An aspartate in a short loop, with a tyrosine and a phenylalanine nearby on the flanking strands, marks this site on U6 snRNA-associated Sm-like protein LSm6 from Colletotrichum. The binder is an antibody Fv, its heavy and light chains each numbered sequentially. Every structure and outcome here is a computational prediction, not an assay result.

Target: MENGNISQGEGKDPSSFLSDIIGNPVTVKLNSGVVYKGELQSVDGYMNIALEKTEEYVNGVKRRAYGDAFVRGNNVMYISADS

Starting binder: VH: DVQLQESGPSLVKPSQTLSLTCSVTGDSITNDDWSWIRKFPGNRLEYMGYVLFLGDADYNPSLKSRISITRDTSKNQYYLDLNSVTTEDTATYYCANSSFNYWGQGTLVTVSA VL: DIVLTQSPATLSVTPGNSVSLSCRASQSVYMALHWYQQKSHESPRLLIKFASLLYSGIPSRFSGSGSGTDFTLSINSVETEDFGMYFCQQRLEEPLTFGGGTKLEIK

Predicted starting complex, target first:
């Protein structure tokens, strides 16, 4: 399985976790090392992710204010809820 | 509320540089990335490029390096320079934020001899 | 560049009837497709984000559906203020591109 690294509690599949946190702030780390922080607005079964109010960070430094960003699932290393 | 307003000349001669200003109120331009879009006669929309809040820019390759988008954070403005214009650059020019949920009113620029 | 083809180019409708506008992408854009309305002498107005997410303040008679290459904007019971141009936009990859537009006009 090659859909980035999604770690969550026992007995919960990745899409159920992401569905539960729709509308909430998340952190998405890409395989490139780039980090997006934004509000999760949608996710599909291939871990393609739509974010709002998205900011891009490189080496802990904010680099871009994307707004509405789409992230392809194959580029995702992990996603986590920010709270 | 965020508001954007384009300003600049409405008539530019061929081969000159088209220069426009977008004035932003209601938010700091350092809080977003900012774009230029144009609409040609016949209603075709073209994304021209953006400037990042840090000042770097990225451009539609179709503009053949004729374009420069810059900003001045002290004035809360960002700018479009389009070099070597032709009559095919006649369009209504819009500024917009990264999410395209805030747009200026648009300014018609005619390129004519 | 990803090409977006909108159809029909013009759609005439009597207020009160419902319509659907099509946007077809030259390659999959997943759900990374937005819809905009532009009335005469106005700037574009964001309607739908990410294929189906209704933007804040937009009337619920507007809805979006589709994914991949085929997308639809639906307007249930068209009102007189709905006449104007409608554009789709892909946000999967730069340069961002728009469709050619559909003009919605009174029959």
């Amino acid at each position: 399985m090659e859909n980035g690294n999604i770690s969550q509690g026992e007995g919960k599949d990745p899409s159920s976790f992401l569905s539960d946190i729709i509308g909430n702030p998340v952190t998405v780390k890409l395989n490139s090392g780039v980090v997006y922080k934004g509000e999760l607005q949608s996710v599909d079964g291939y871990m393609n992710i739509a974010l709002e109010k998205t900011e891009e960070y490189v080496n802990g430094v904010k680099r871009r204010a994307y707004g509405d960003a789409f992230v392809r699932g194959n580029n995702v290393m992990y996603i986590s809820a920010d709270s | 509320d965020v508001q954007l307003q384009e300003s600049g000349p409405s008539l530019v001669k061929p081969s000159q540089t088209l220069s426009l200003t977008c004035s932003v109120t209601g938010d700091s331009i350092t809080n977003d990335d900012w774009s230029w879009i144009r609409k040609f006669p016949g209603n075709r929309l073209e994304y021209m490029g953006y400037v990042l809040f840090l000042g770097d820019a990225d451009y539609n390759p179709s503009l053949k390096s004729r374009i420069s988008i810059t900003r001045d954070t002290s004035k809360n403005q960002y700018y479009l320079d389009l070099n070597s214009v032709t009559t095919e650059d006649t369009a209504t020019y819009y500024c917009a934020n990264s999410s395209f949920n805030y747009w200026g009113q648009g300014t018609l620029v005619t390129v004519s001899a | 560049d990803i090409v977006l083809t909108q159809s029909p180019a013009t759609l005439s409708v009597t207020p009160g009837n419902s319509v659907s506008l099509s946007c077809r992408a030259s390659q999959s854009v997943y759900m990374a497709l937005h819809w905009y309305q532009q009335k005469s002498h106005e700037s574009p107005r964001l309607l739908i984000k990410f294929a189906s997410l209704l933007y804040s303040g937009i009337p619920s008679r507007f809805s979006g559906s589709g994914s991949g290459t085929d997308f639809t904007l639906s307007i249930n019971s068209v009102e007189t203020e709905d006449f104007g141009m409608y554009f789709c936009q892909q946000r999967l990859e730069e340069p961002l591109t728009f469709g050619g537009g559909t003009k919605l006009e009174i029959k």

Each round changes the baseline, the best design so far.

Round 1. What is the verdict on heavy Thr30 to Tyr, at a CDR-H1 position with no steady target contact?

Result: Neutral for predicted binding. The tyrosine finds no lasting partner either, probably because it lies too far from the target.

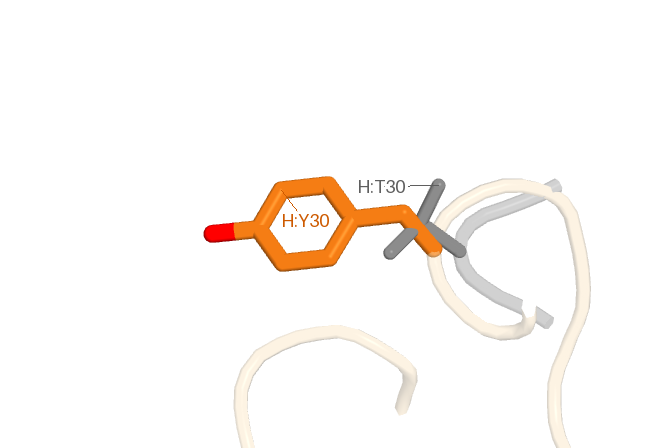
Heavy Thr30 to Tyr, with no target residue close enough to draw; close-ups show old side chains gray, new ones orange and target residues blue. Only one of the repeated predictions is pictured each time, with dashes for its possible hydrogen bonds; the text goes by what most predictions agree on, which may be fewer bonds.

Round 2. Suppose we introduce heavy Leu52 to His, heavy Ser98 to Gln and light His34 to Trp. Leu52 rests on target Arg64, Ser98 hydrogen-bonds to the backbone of Ala65 and Tyr66, and His34 grazes Asp68. What happens to binding?

Result: Predicted binding stays put. His52 bonds to the target's Arg63 backbone, Gln98 bonds to the Asp68 backbone, and Trp34 leans on Asp68. Light Arg91 loses its own Asp68 bond, so gains and losses may cancel.

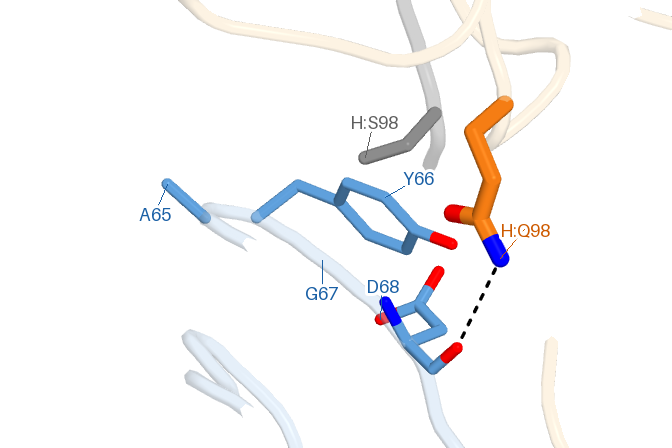
Heavy Ser98 to Gln, with target Ala65, Tyr66, Gly67 and Asp68.

Round 3. Light Leu92 lies against target Phe70 and Arg72. What happens to affinity with light Leu92 to Glu, plus light His34 to Arg at the edge of target Asp68?

Result: Predicted affinity falls sharply, and no reliable binding arrangement emerges. Both new charges look complementary to nearby target residues, but burying them may cost too much. Either could be responsible.

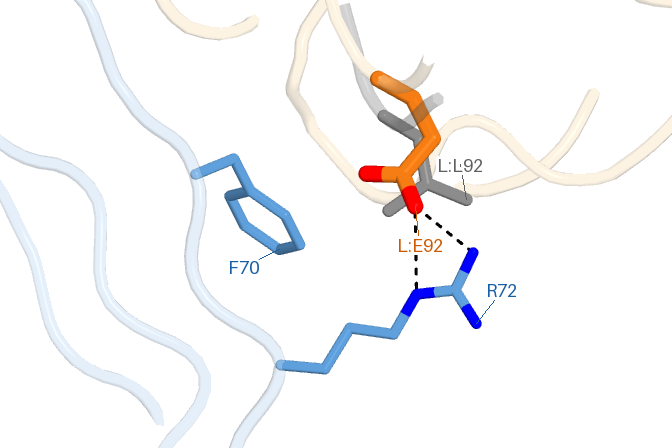
Light Leu92 to Glu, with target Phe70 and Arg72.

Round 4. Heavy Phe53 covers target Lys62, Arg63 and Arg64, and light Arg91 bonds to the Asp68 backbone. With heavy Phe53 to Val and light Arg91 to Lys, does the binder hold on differently?

Result: Yes, it is predicted to hold on far better, and this becomes the baseline. Val53 touches target Lys62, Arg64 and Ala65, while Lys91 bonds to the backbone of both Tyr66 and Asp68. Smaller side chains may allow a closer fit, though neither substitution can be credited alone.

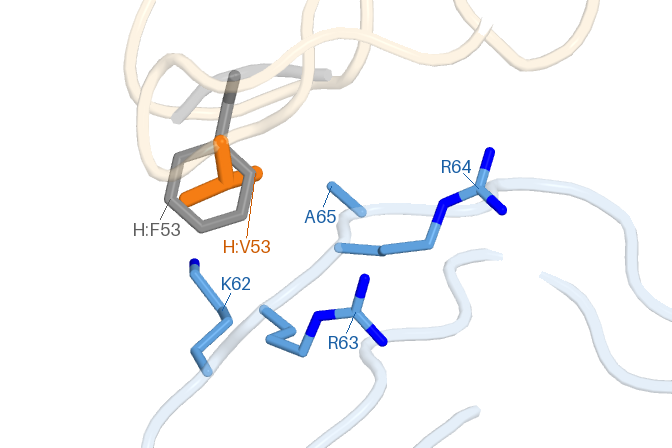
Heavy Phe53 to Val, with target Lys62, Arg63, Arg64 and Ala65.

Round 5. Heavy Tyr50 now touches target Arg64, light Tyr30 touches Phe70 and Arg72, and light Leu92 touches Arg72. Would heavy Tyr50 to Glu, light Tyr30 to Pro and light Leu92 to Tyr strengthen binding?

Result: No, predicted binding stays about the same. Glu50 forms a salt bridge with target Arg64. Pro30 keeps only Phe70, while Tyr92 covers Phe70 and Arg72, perhaps compensating.

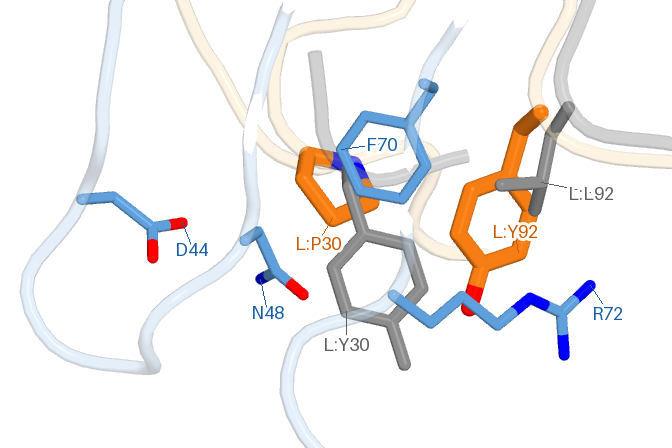
Light Tyr30 to Pro and Leu92 to Tyr, with target Asp44, Asn48, Phe70 and Arg72.

Round 6. What is the verdict on heavy Leu54 to Asn, where the leucine sits against target Arg63?

Result: Beneficial in the prediction, and the baseline takes it up. Asn54 keeps the contact and adds a backbone-to-backbone hydrogen bond with Arg63, while heavy Ser99 gains a bond to target Asp68. A smaller, polar residue may let CDR-H2 settle against the target strand.

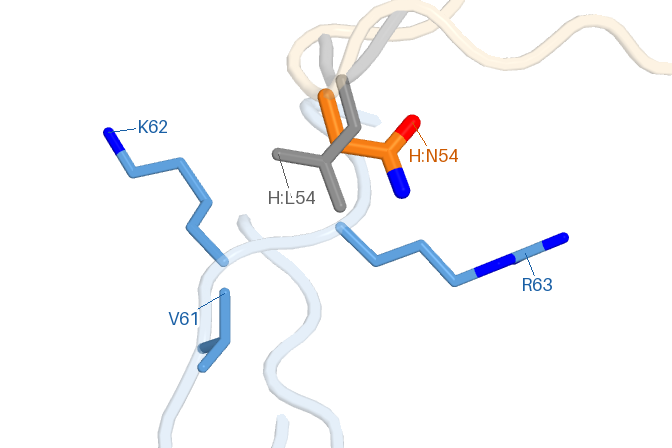
Heavy Leu54 to Asn, with target Val61, Lys62 and Arg63.

Round 7. Heavy Asp32 skims target Ala65, and heavy Leu52 rests on Arg64. What happens to binding with heavy Asp32 to Ile and Leu52 to Phe?

Result: Predicted binding stays put. Ile32 sits against Ala65 and Phe52 against Arg64, but heavy Ser99 loses its bonds to target Asp68, possibly offsetting any gain.

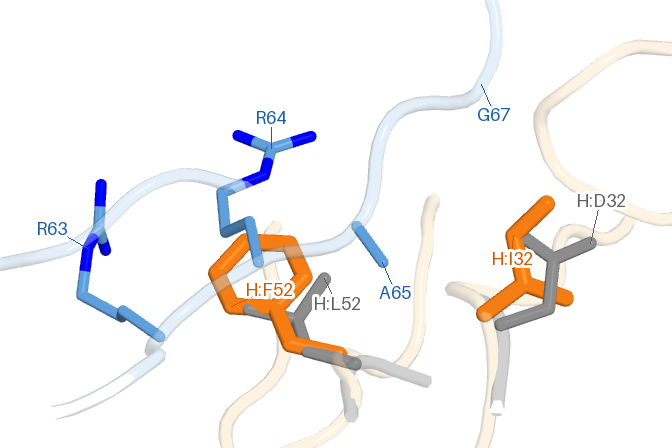
Heavy Leu52 to Phe and Asp32 to Ile, with target Arg63, Arg64, Ala65 and Gly67.

Round 8. Heavy Ser98 bonds to the target's Ala65 and Tyr66 backbone, light Lys49 forms salt bridges with Glu52 and Asp68, and light Leu92 touches Arg72. What happens to affinity with heavy Ser98 to Met, light Lys49 to Leu and light Leu92 to Phe?

Result: Predicted affinity drops steeply, leaving no trustworthy model of the complex. Leucine cannot form those salt bridges, a plausible cause, although the other substitutions may contribute.

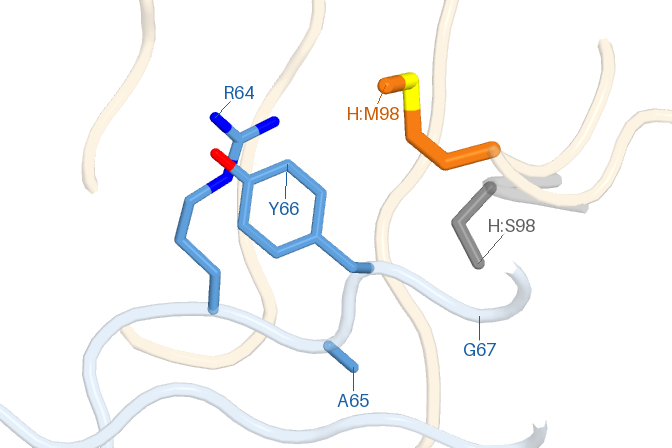
Heavy Ser98 to Met, laid onto the earlier design's pose, with target Arg64, Ala65, Tyr66 and Gly67.

Round 9. Heavy Asp33 pairs with target Arg64 and bonds to the Ala65 backbone, while light Leu53 brushes Gln41. Do heavy Asp33 to Gly and light Leu53 to Lys change the binder's hold?

Result: Yes, it loses much of its predicted hold. Lys53 gains a hydrogen bond to target Gln41 and a salt bridge with Glu52. Gly33, however, hardly reaches Ala65, and heavy Asn54 lets go of Arg63, suggesting that Asp33 anchors this side of the interface.

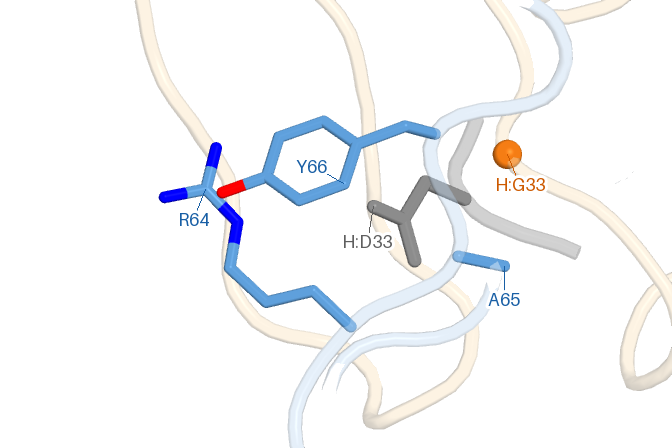
Heavy Asp33 to Gly, with target Arg64, Ala65 and Tyr66.

Round 10. Heavy Leu52 touches target Arg64, heavy Ser98 bonds to the Ala65 and Tyr66 backbone, and light Met31 touches Phe70. Would heavy Leu52 to Phe, heavy Ser98 to Ala and light Met31 to Thr strengthen binding?

Result: Yes, predicted binding gets stronger, and all three enter the baseline. Phe52 spans target Arg63 and Arg64, Ala98 rests on Tyr66 without the serine's bonds, and Thr31 only skims Phe70. These contacts do not clearly explain the gain, and Phe52 brought none in its round 7 pairing.

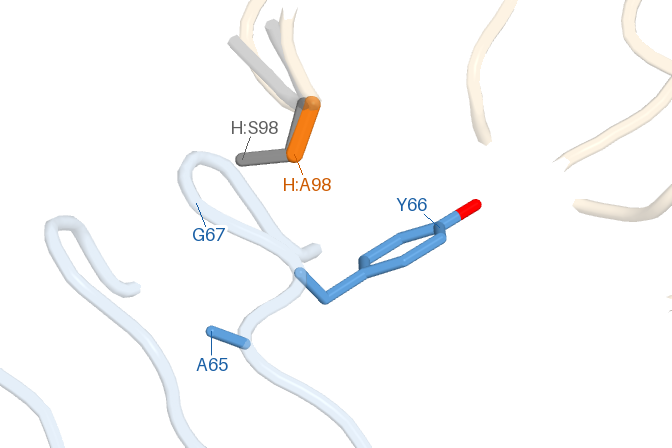
Heavy Ser98 to Ala, with target Ala65, Tyr66 and Gly67.

Round 11. Heavy Asn54 holds the target's Arg63 backbone, and light Tyr30 touches Asn48, Phe70 and Arg72. What is the verdict on heavy Asn54 to Ser with light Tyr30 to Phe?

Result: Neutral in the prediction. Ser54 keeps the backbone pairing and adds another bond to Arg63, while Phe30 keeps all three partners. Each seems able to do its predecessor's job.

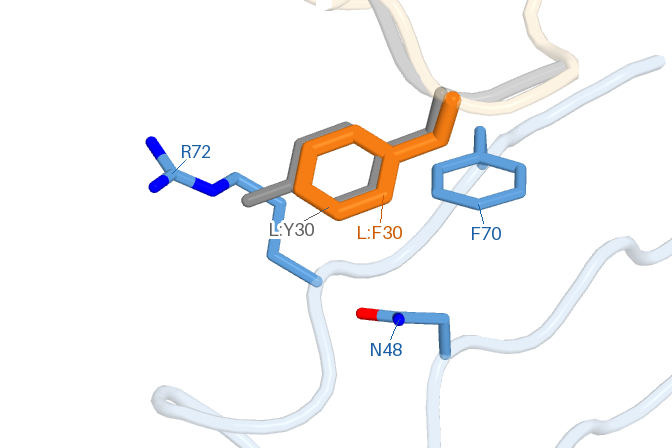
Light Tyr30 to Phe, with target Asn48, Phe70 and Arg72.

Round 12. Light Phe50 covers target Gln41, Ala50, Leu51, Asp68 and Ala69, light Leu53 touches Gln41, and light Glu94 pairs with Arg64. What happens to binding with light Phe50 to Gly, Leu53 to Met and Glu94 to Lys?

Result: Predicted binding decreases greatly, with no dependable placement on the target. Losing the ring and setting a positive charge near Arg64 could both hurt.

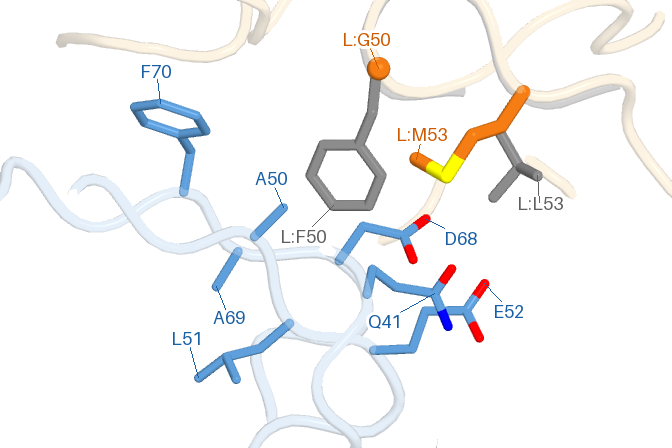
Light Phe50 to Gly and Leu53 to Met, with target Gln41, Ala50, Leu51, Glu52, Asp68, Ala69 and Phe70.

Round 13. What happens to affinity when light Phe50 to Ile is the only substitution on that five-residue patch?

Result: Predicted affinity falls. Ile50 reaches only target Ala50, and light Leu53 loses Gln41. A hydrophobic side chain apparently needs the ring's breadth to cover this surface.

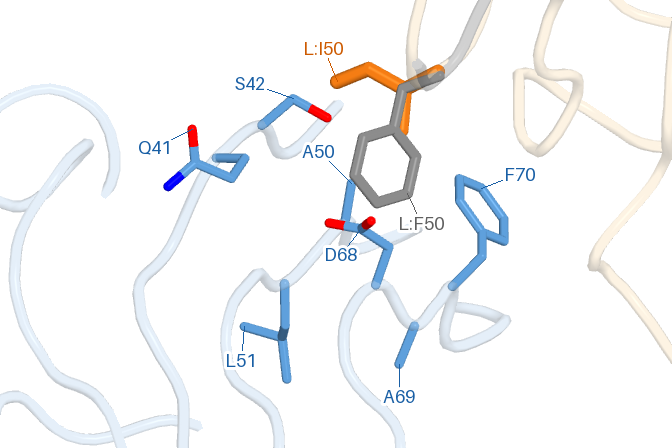
Light Phe50 to Ile, with target Gln41, Ala50, Leu51, Asp68 and Ala69.

Round 14. Light Ala32 touches target Phe70, Phe50 covers its patch, and Leu53 touches Gln41. Do light Ala32 to Gly, Phe50 to Pro and Leu53 to Lys alter the binder's hold?

Result: Yes, its predicted hold is far weaker. Gly32 and Pro50 make no lasting contact, Lys53 only grazes target Gln41 and Glu52, and heavy Ser99 releases Asp68. The missing ring is again a likely contributor.

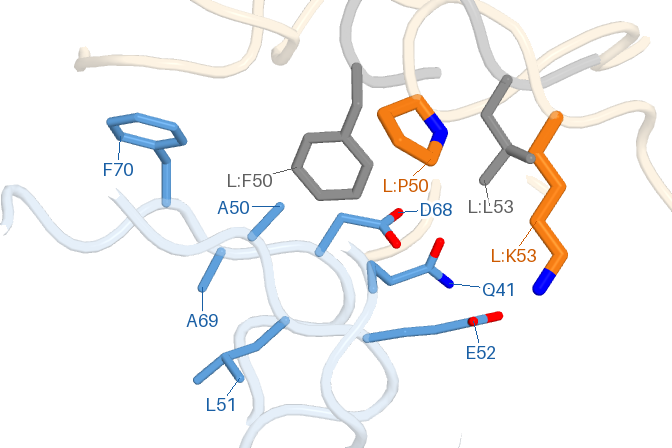
Light Phe50 to Pro and Leu53 to Lys, with target Gln41, Ala50, Leu51, Glu52, Asp68, Ala69 and Phe70.

Round 15. Would heavy Asp32 to His strengthen binding, where the aspartate just reaches target Ala65?

Result: No, predicted binding stays about the same. Histidine makes equally little contact, suggesting a peripheral position.

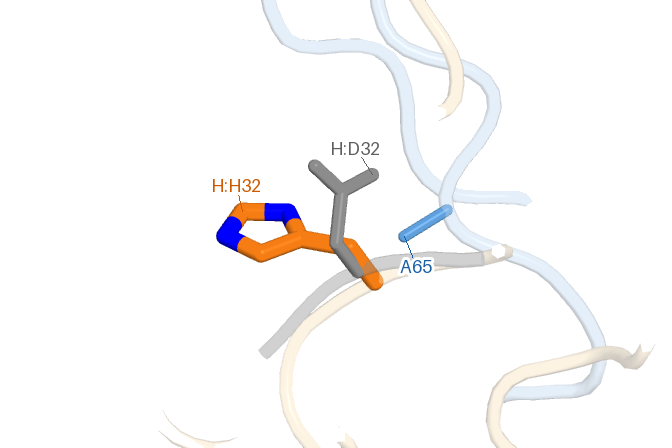
Heavy Asp32 to His, with target Ala65.

Round 16. What is the verdict on light Lys49 to Tyr, replacing the framework residue that pairs with target Glu52 and Asp68?

Result: Detrimental to predicted binding. Tyr49 touches both acids and hydrogen-bonds to Glu52, but the salt bridges are gone. This acidic pair appears to favor a positive charge.

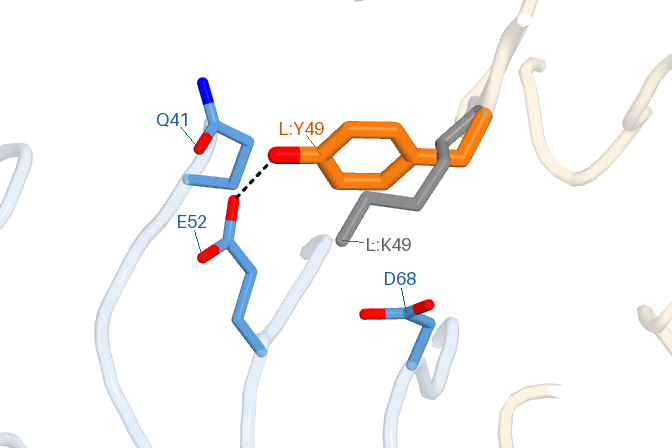
Light Lys49 to Tyr, with target Gln41, Glu52 and Asp68.

Round 17. What happens to binding with heavy Asp32 to Ile alone, at the fringe of target Ala65?

Result: Predicted binding stays put. As in round 7, Ile32 meets Ala65 while heavy Ser99 loses its bonds to target Asp68, probably an even trade.

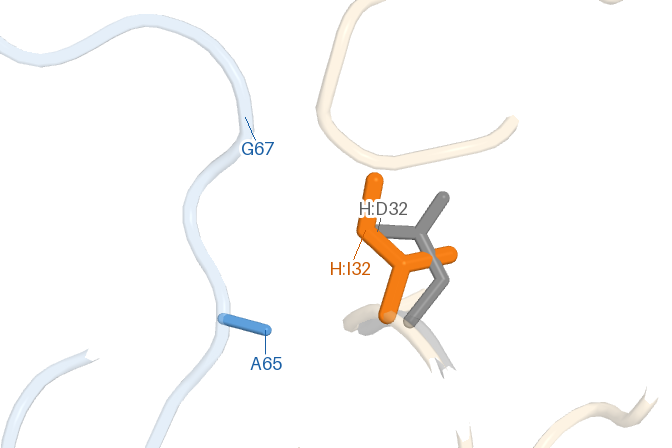
Heavy Asp32 to Ile, with target Ala65 and Gly67.

Round 18. What happens to affinity with light Tyr30 to Phe alone, against target Asn48, Phe70 and Arg72?

Result: Predicted affinity holds steady. The ring keeps all three contacts, so the hydroxyl seems dispensable.

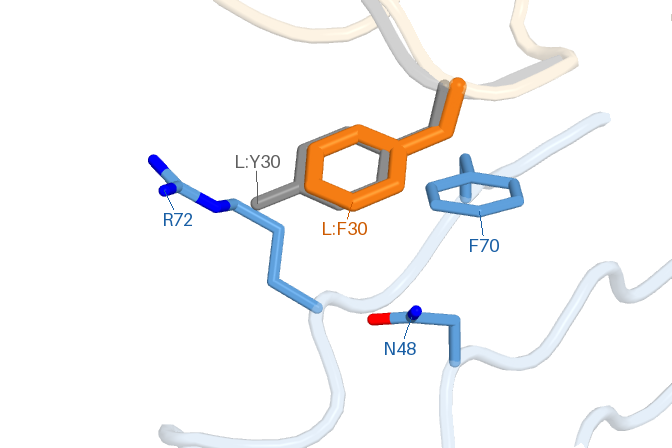
Light Tyr30 to Phe, with target Asn48, Phe70 and Arg72.

The best design is the round 10 baseline, predicted to bind far better than the start. It carries heavy Leu52 to Phe, Phe53 to Val, Leu54 to Asn and Ser98 to Ala, with light Met31 to Thr and Arg91 to Lys.

Final binder: VH: DVQLQESGPSLVKPSQTLSLTCSVTGDSITNDDWSWIRKFPGNRLEYMGYVFVNGDADYNPSLKSRISITRDTSKNQYYLDLNSVTTEDTATYYCANASFNYWGQGTLVTVSA VL: DIVLTQSPATLSVTPGNSVSLSCRASQSVYTALHWYQQKSHESPRLLIKFASLLYSGIPSRFSGSGSGTDFTLSINSVETEDFGMYFCQQKLEEPLTFGGGTKLEIK

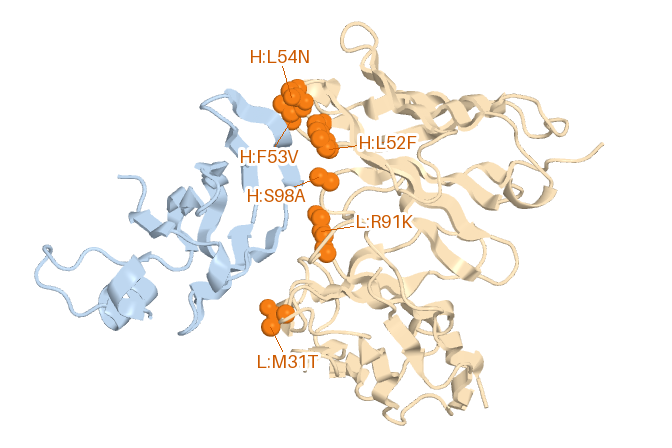
The final complex, target pale blue and binder pale orange, with side chains that differ from the start as orange spheres.

What does this target want? The predictions favor a broad aromatic at light 50 over target Ala50, Leu51 and Ala69, and a positive charge at light 49 for Glu52 and Asp68. Along the target strand from Lys62 to Tyr66, they favor aspartate at heavy 33 to pair with Arg64, and a small polar residue at heavy 54 beside Arg63. Heavy Val53 with light Lys91, which bonds to the target backbone, is favored as a pair, and heavy Phe52, heavy Ala98 and light Thr31 as a trio.

Heavy 30 and 32 offer little, and light 30 accepts either tyrosine or phenylalanine. The predictions argue against shrinking light Phe50 or removing the charge of light Lys49 and, less certainly, against stripping heavy Asp33 or adding charges at light 34 and 92 together.